The binder covers a largely hydrophobic patch on a bacterial SCP2 sterol-binding domain-containing protein, where helices meet a short strand and its neighbouring loop. The binder is a nanobody, numbered sequentially along its chain rather than by an antibody scheme.

Target sequence: MDLTEVKQIIERLERDFNPEVAKDLDVVIQYHISGEDSGDYKIRIKDRTCKIDKGIHDSPNVTISMADKTWLGLFNNTVNPMLAFTTKKIKVKGDFSLAMNIQKIFTP

Starting nanobody: QVQLVESGGGSVQPGGSLRLSCVVSGYIGNIIYYGWFRQVPGKGLEWVSGIWVRSGSKYYADSVKGRFTISQDNAKNTVYLQMNSLKPEDTAMYYCAAAFRDRSTGEYNAYWGKGTQVTVSS

Folding the sequences together gives this model.
């Protein structure tokens, strides 16, 4: 049902990665998560595969920053992504088009 | 100095129509996204509709699909919201927002208008 921990988000992303949507991608997505369940996560997408590790990448294509509760809310459908973005609960730097397509990449 | 000005609000009976406009001025960069949001007094802000400027892709909240249409005139830096078949629950202050890329930081930011009131009642 509803996710309560960031590790469940990571598990969901790994489960729901869609290689066909990602077939032409060679990118790194950097997440900076603040709050009680904070952490930095880098998602390497290349050759129709996805690897998610803790840490900070030297040169990500896009960096997305938000509180843990905001990230959970996105997956629990209690947070609207465009409202969160326009009210600065989600900050985006770099390739905005890639950020917009993340949900498609991680939809089975 | 970026300014967003909404207009077109007013009072209308249930089943009526209104067309909102939002004009963005004072910015020399490229707008990437327009959004319409609304707020009922005592409730949180709700996303209503959005349009991606370059692709023209349009999105709607489920509560307004089939009744509202978003459109843009990029030559005038203007976004519109055509609201048909209005219901009392559509009564709210309607705000537009426009998103831009900050050239110095690479971050994306949004600017908001002051809102225009829509009232649907008999």
């Amino acid at each position: 049902m509803d996710l309560t921990e960031v590790k469940q988000i990571i598990e969901r992303l790994e489960r729901d990665f869609n290689p066909e949507v990602a077939k032409d991608l060679d990118v790194v997505i950097q997440y900076h998560i603040s709050g009680e369940d904070s952490g930095d996560y880098k998602i390497r997408i290349k050759d129709r595969t996805c690897k998610i590790d803790k840490g900070i990448h030297d040169s990500p294509n896009v960096t997305i920053s938000m509180a843990d509760k905001t990230w959970l809310g996105l997956f629990n459908n209690t947070v609207n992504p465009m409202l969160a973005f326009t009210t600065k609960k989600i900050k985006v730097k770099g390739d905005f088009s890639l950020a917009m397509n993340i949900q498609k990449i991680f939809t089975p | 100095q970026v300014q967003l000005v909404e207009s077109g609000g007013g009072s209308v009976q249930p089943g009526g129509s209104l067309r909102l406009s939002c004009v963005v001025s004072g910015y020399i960069g490229n707008i990437i996204y327009y959004g319409w949001f609304r707020q009922v007094p005592g409730k949180g802000l709700e996303w209503v509709s959005g349009i991606w400027v370059r692709s023209g892709s349009k999105y709607y909240a489920d509560s307004v699909k089939g009744r509202f249409t978003i459109s843009q005139d990029n030559a005038k830096n203007t976004v519109y919201l055509q609201m048909n078949s209005l219901k009392p629950e559509d009564t709210a202050m309607y705000y537009c927002a426009a998103a831009f890329r900050d050239r110095s930081t690479g971050e994306y930011n949004a600017y908001w208008g002051k809102g225009t009131q829509v009232t649907v009642s008999s």

Every structure and outcome here is a computer model's view of the interface, not a laboratory measurement. Each round makes replacements in the template, the best nanobody so far, and is judged against it.

What does E107A, in CDR3, do to the starting design?

Prediction: The modelled interface deteriorates. Glu107 lies against the target's Lys93, while the alanine variant has no reliable placement. Alanine probably gives up useful surface and a complementary charge.

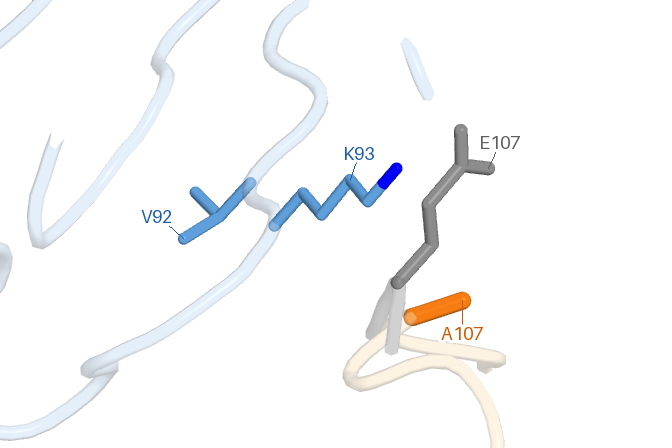
E107A is overlaid on the template's pose near target Val92 and Lys93, with the old side chain gray, the new one orange and target residues blue. These views use one predicted model apiece and draw its polar contacts as dashes; the discussion ignores those that don't recur across predictions.

How do Y33K in CDR1 and A97Q, G106H and Y108D in CDR3 fare together?

Prediction: The variant is predicted to bind far more weakly, and its position is uncertain. In the template, Tyr33 meets target Met82, Ala97 grazes Thr86, Gly106 pairs its backbone with Gly94, and Tyr108 covers Phe85, Val92 and Phe96. Putting two charges against hydrophobic surface may be costly, but no single replacement can be blamed.

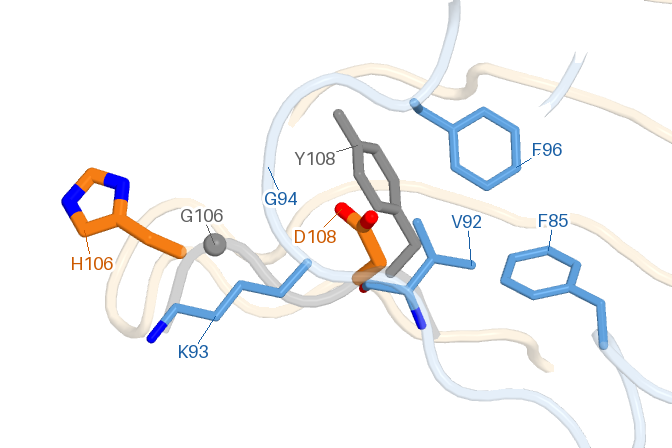
Y108D and G106H are overlaid on the template's pose near target Phe85, Val92, Gly94 and Phe96.

What about Y108R alone?

Prediction: The modelled interaction gets much weaker, with no dependable binding arrangement. Besides its hydrophobic contacts, Tyr108 hydrogen-bonds to the backbone of target Val92 and Gly94. A long, charged arginine probably suits this nonpolar niche poorly.

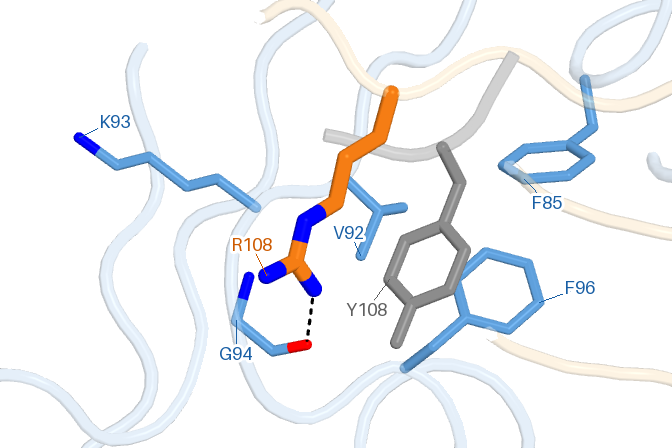
Y108R is shown with target Phe85, Val92, Lys93, Gly94 and Phe96.

How does CDR1 take I32W?

Prediction: This replacement is expected to hurt. Ile32 rests on the target's Phe96, and with tryptophan the model cannot settle on a complex. The larger side chain may not fit there.

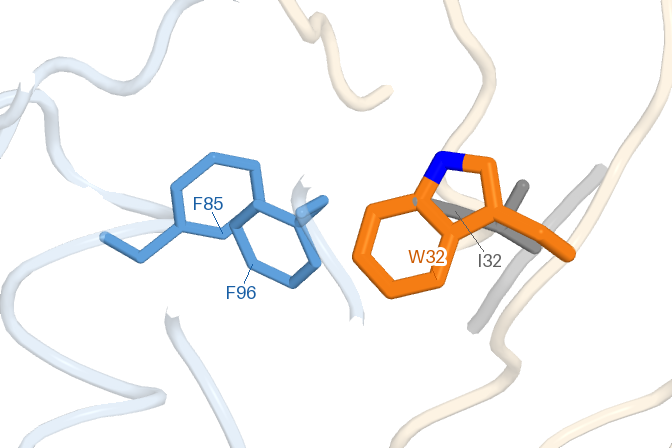
I32W is shown with target Phe85 and Phe96.

What follows from Y33M?

Prediction: The modelled interface deteriorates, and the nanobody's placement becomes doubtful. Methionine is hydrophobic, but its flexible chain may cover the target's Met82 less well than the flat ring of Tyr33.

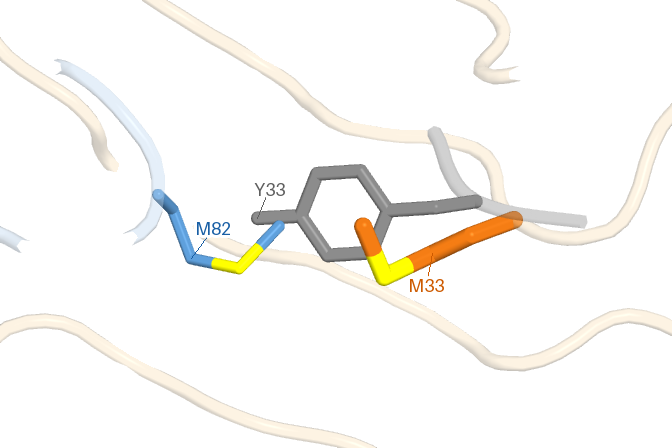
Y33M is shown with target Met82.

What happens with Y108H?

Prediction: The modelled interface improves, and this becomes the template. His108 keeps tyrosine's contacts with target Phe85, Val92 and Phe96, adds Lys91, and trades the hydrogen bonds to Val92 and Gly94 for one to Phe85's backbone. Binder Tyr33 and Ala97 also settle against target Thr86. A smaller, mostly neutral polar ring may let the nanobody sit more snugly.

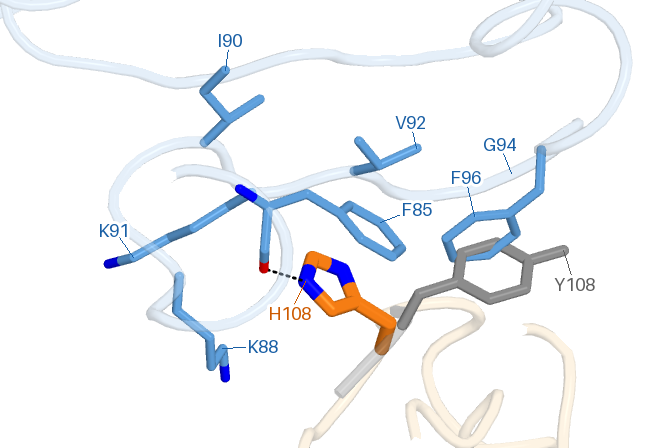
Y108H is shown with target residues including Phe85, Lys91, Val92 and Phe96.

What comes of combining I32W, W52Y in CDR2, and E107F and N109W in CDR3?

Prediction: Much weaker binding is predicted, without a credible complex. The replacements disturb Ile32 on target Phe96, Trp52 on Met82, Phe85 and Met100, Glu107 on Lys93, and Asn109's hydrogen bond to Lys88. I32W is already unfavourable alone, but each replacement's share here is unknown.

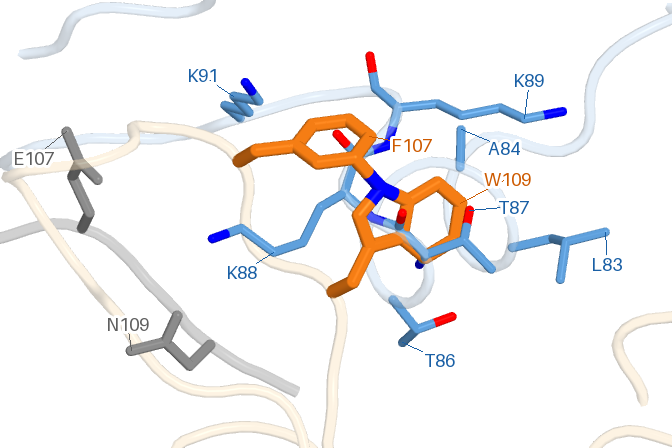
E107F and N109W are overlaid on the template's pose near target residues including Thr86, Lys88 and Lys91.

How does N109Y do by itself?

Prediction: The modelled interface deteriorates sharply, leaving the pose unresolved. Asn109 hydrogen-bonds to the target's Lys88 in the template. Losing that bond may matter, or a bulky ring may disturb CDR3.

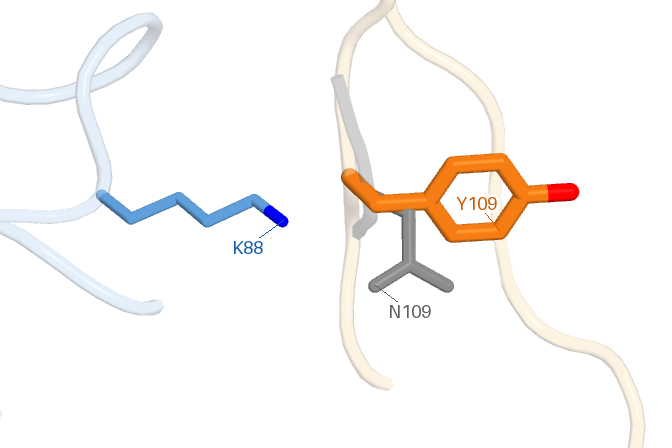
N109Y is shown with target Lys88.

What is the joint effect of W52L, G106D, H108N and N109T?

Prediction: This variant is predicted to bind far more tightly and takes over as the template. Leu52 keeps tryptophan's contact with target Met100 but exchanges Met82 and Phe85 for Phe96 and Ser97. Asp106 retains the backbone bond to Gly94 and adds contact with the oppositely charged Lys93. Asn108 stays against Phe85, Val92 and Phe96 while restoring hydrogen bonds to the backbone of Val92 and Gly94.

Thr109 gives up the Lys88 bond and only brushes Phe85, so that bond is dispensable here. Elsewhere, binder Arg101 reaches target Gly94, Tyr33 gains Phe96, and both Tyr33 and Ala97 leave Thr86. Closer pairing with the target's strand may help, but the credit belongs to the four replacements together.

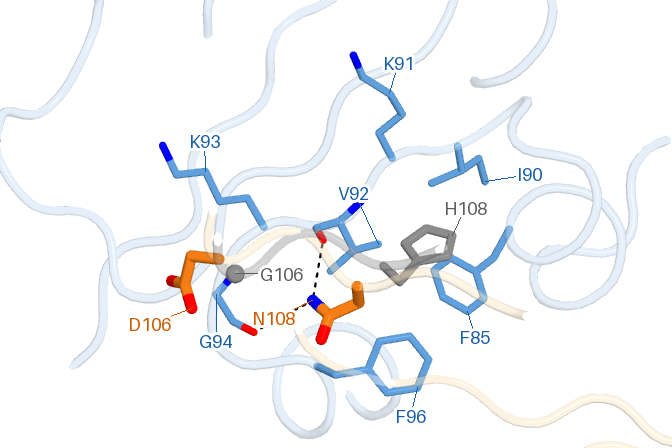
H108N and G106D are shown with target residues including Phe85, Val92, Lys93, Gly94 and Phe96.

Does S104R, in CDR3, make a difference?

Prediction: The modelled interaction is essentially unchanged, and the template keeps Ser104. Neither side chain makes lasting contact with the target, which probably explains the tolerance.

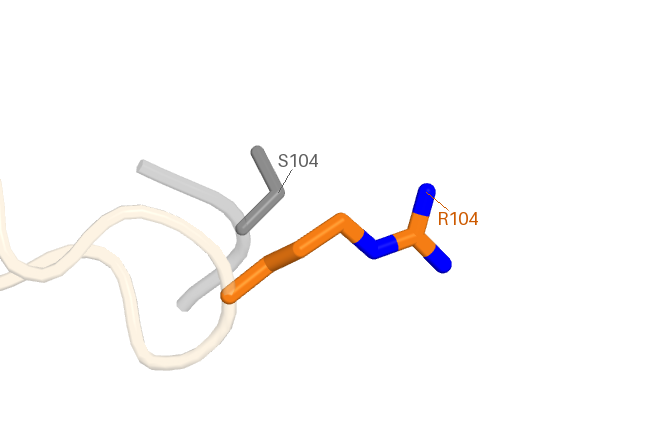
S104R is shown, with no target residue close enough to draw.

What does I32V do?

Prediction: It is expected to help, and Val32 joins the template. Valine still touches the target's Phe96, and binder Ala110 gains contact with Phe85. Taken with the tryptophan result, this suggests that a compact side chain lets the surfaces fit more closely.

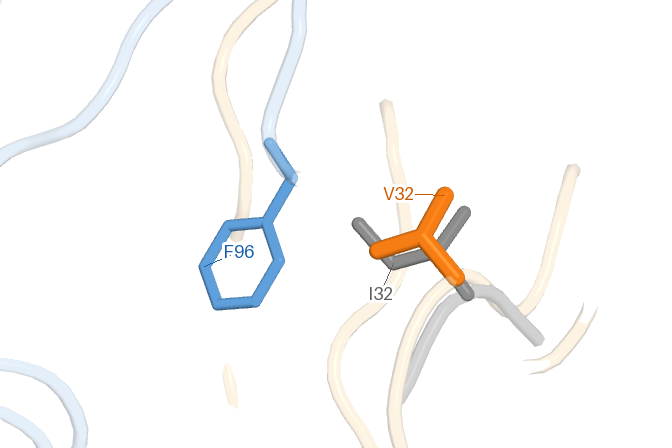
I32V is shown with target Phe96.

How does R101D, in CDR3, fare?

Prediction: The modelled interaction gets far weaker. Arg101 lies against target Gly94 and hydrogen-bonds to its backbone, whereas aspartate hardly reaches it. Binder Asp106 and Asn108 also lose their bonds to Gly94, and Leu52 leaves target Ser97. Repulsion from the target's nearby Asp95 is a plausible cause.

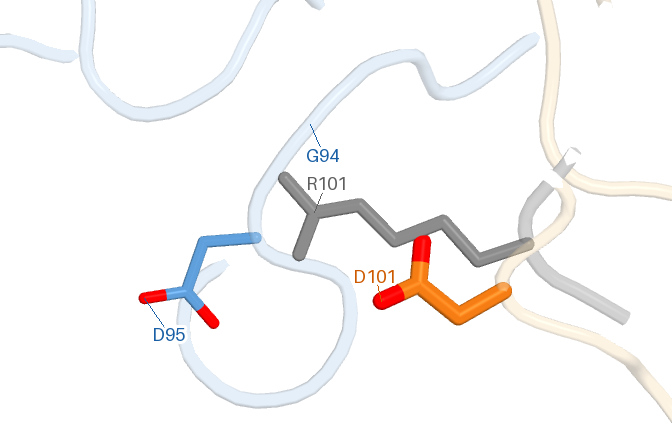
R101D is shown with target Gly94 and Asp95.

And R101N, at the same position?

Prediction: Predicted binding holds about level, and Arg101 stays. Asparagine also loses the bond to target Gly94 and only skims that residue. Since it is about the size of aspartate, the previous penalty probably comes from negative charge more than from losing arginine.

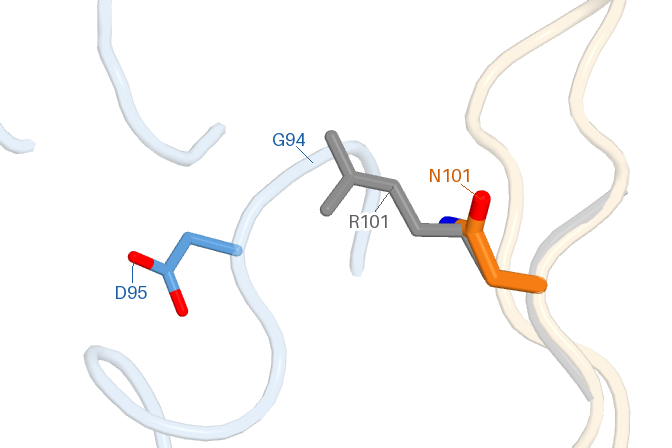
R101N is shown with target Gly94 and Asp95.

What does L52F do in CDR2?

Prediction: The modelled interface deteriorates. Phenylalanine keeps leucine's contacts with target Phe96, Ser97 and Met100 and adds Met82. Binder Tyr59 gains a hydrogen bond to target Lys104, but both it and Tyr33 lose Met100. The ring may crowd its neighbours off that methionine, although the mixed changes do not fully explain the result.

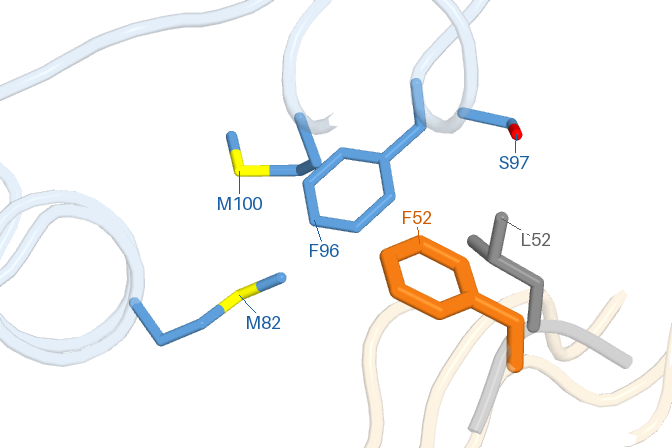
L52F is shown with target Met82, Phe96, Ser97 and Met100.

How do Y59H in CDR2 and R101Y, T105F and N108G in CDR3 work together?

Prediction: The combination is expected to hurt badly, and no trustworthy pose emerges. In the template, Tyr59 touches target Met100 and hydrogen-bonds to Asn101, Arg101 holds Gly94, and Thr105 grazes Lys93. Glycine at 108 removes a side chain lying against target Phe85 and Phe96 and may loosen the loop, though its effect is not isolated.

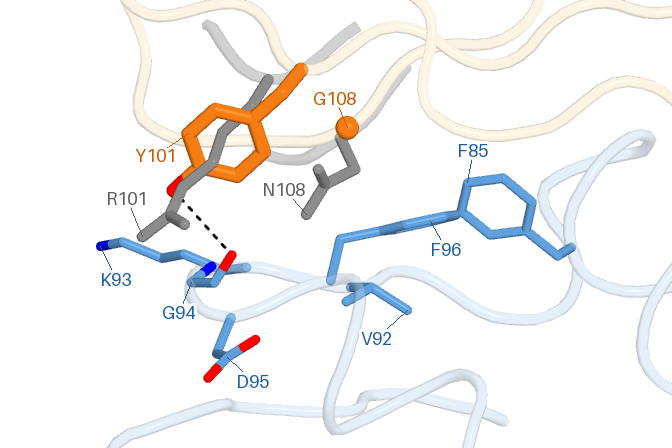
N108G and R101Y are shown with target residues including Phe85, Val92, Gly94 and Phe96.

What results from L52S, Y59R, R101Q and D106G?

Prediction: The nanobody is predicted to bind much more weakly, in a shifted pose. Ser52 loses leucine's steady contacts. Arg59 still bonds to target Asn101 but leaves Met100 and brings positive charge near Lys104. Gln101 and Gly106 keep only their hydrogen bonds to target Gly94. Binder Val32 parts from target Phe96, and framework Phe37 and Leu45 from Leu83. Lost hydrophobic coverage and charge repulsion may both contribute.

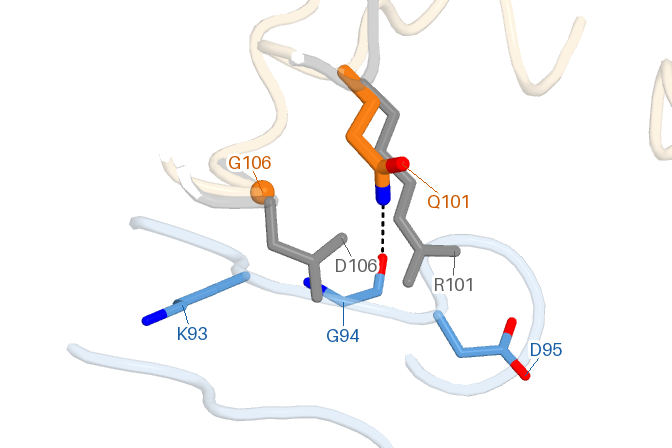
D106G and R101Q are shown with target Lys93, Gly94 and Asp95.

What does T109I change?

Prediction: The modelled interface is much the same, so Thr109 remains. Threonine only brushes the target's Phe85, and isoleucine has no persistent contact, so little seems to be at stake.

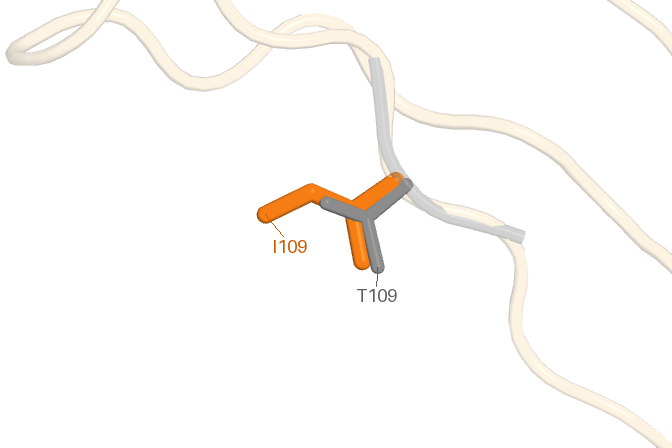
T109I is shown, with no target residue near enough to draw.

The best design overall is the template from the I32V round, carrying I32V, W52L, G106D, Y108N and N109T. It has a confidently modelled interface and is predicted to bind far more tightly than the starting nanobody.

Final nanobody: QVQLVESGGGSVQPGGSLRLSCVVSGYIGNIVYYGWFRQVPGKGLEWVSGILVRSGSKYYADSVKGRFTISQDNAKNTVYLQMNSLKPEDTAMYYCAAAFRDRSTDENTAYWGKGTQVTVSS

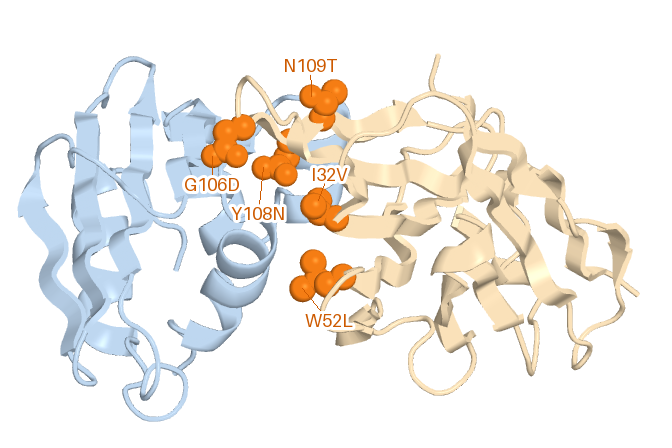
The final complex is shown with the target pale blue, the binder pale orange and side chains that differ from the start as orange spheres.

On the target's helical surface, the predictions favor well-fitted hydrophobic side chains. A compact Val32 meets target Phe96, aromatic Tyr33 spans Met82, Phe96 and Met100, and Leu52 covers Phe96, Ser97 and Met100, with Tyr59 reaching Met100 and Asn101. The binder's Phe37, Leu45, Trp47, Ala99, Ala110 and Trp112, never varied, cover the stretch from target Asn80 to Thr86.

Along target Val92 to Gly94, the predictions favor backbone hydrogen bonding from CDR3, with a modest, neutral polar residue at binder position 108. Asn108 and Asp106 serve there, though their benefit is seen only as part of a group. Binder position 101 accepts arginine or asparagine, 104 serine or arginine, and 109 threonine or isoleucine. The predictions argue against large rings at binder positions 32, 52 and 109, methionine at 33, negative charge at 101, arginine at 108, and trimming Glu107 to alanine.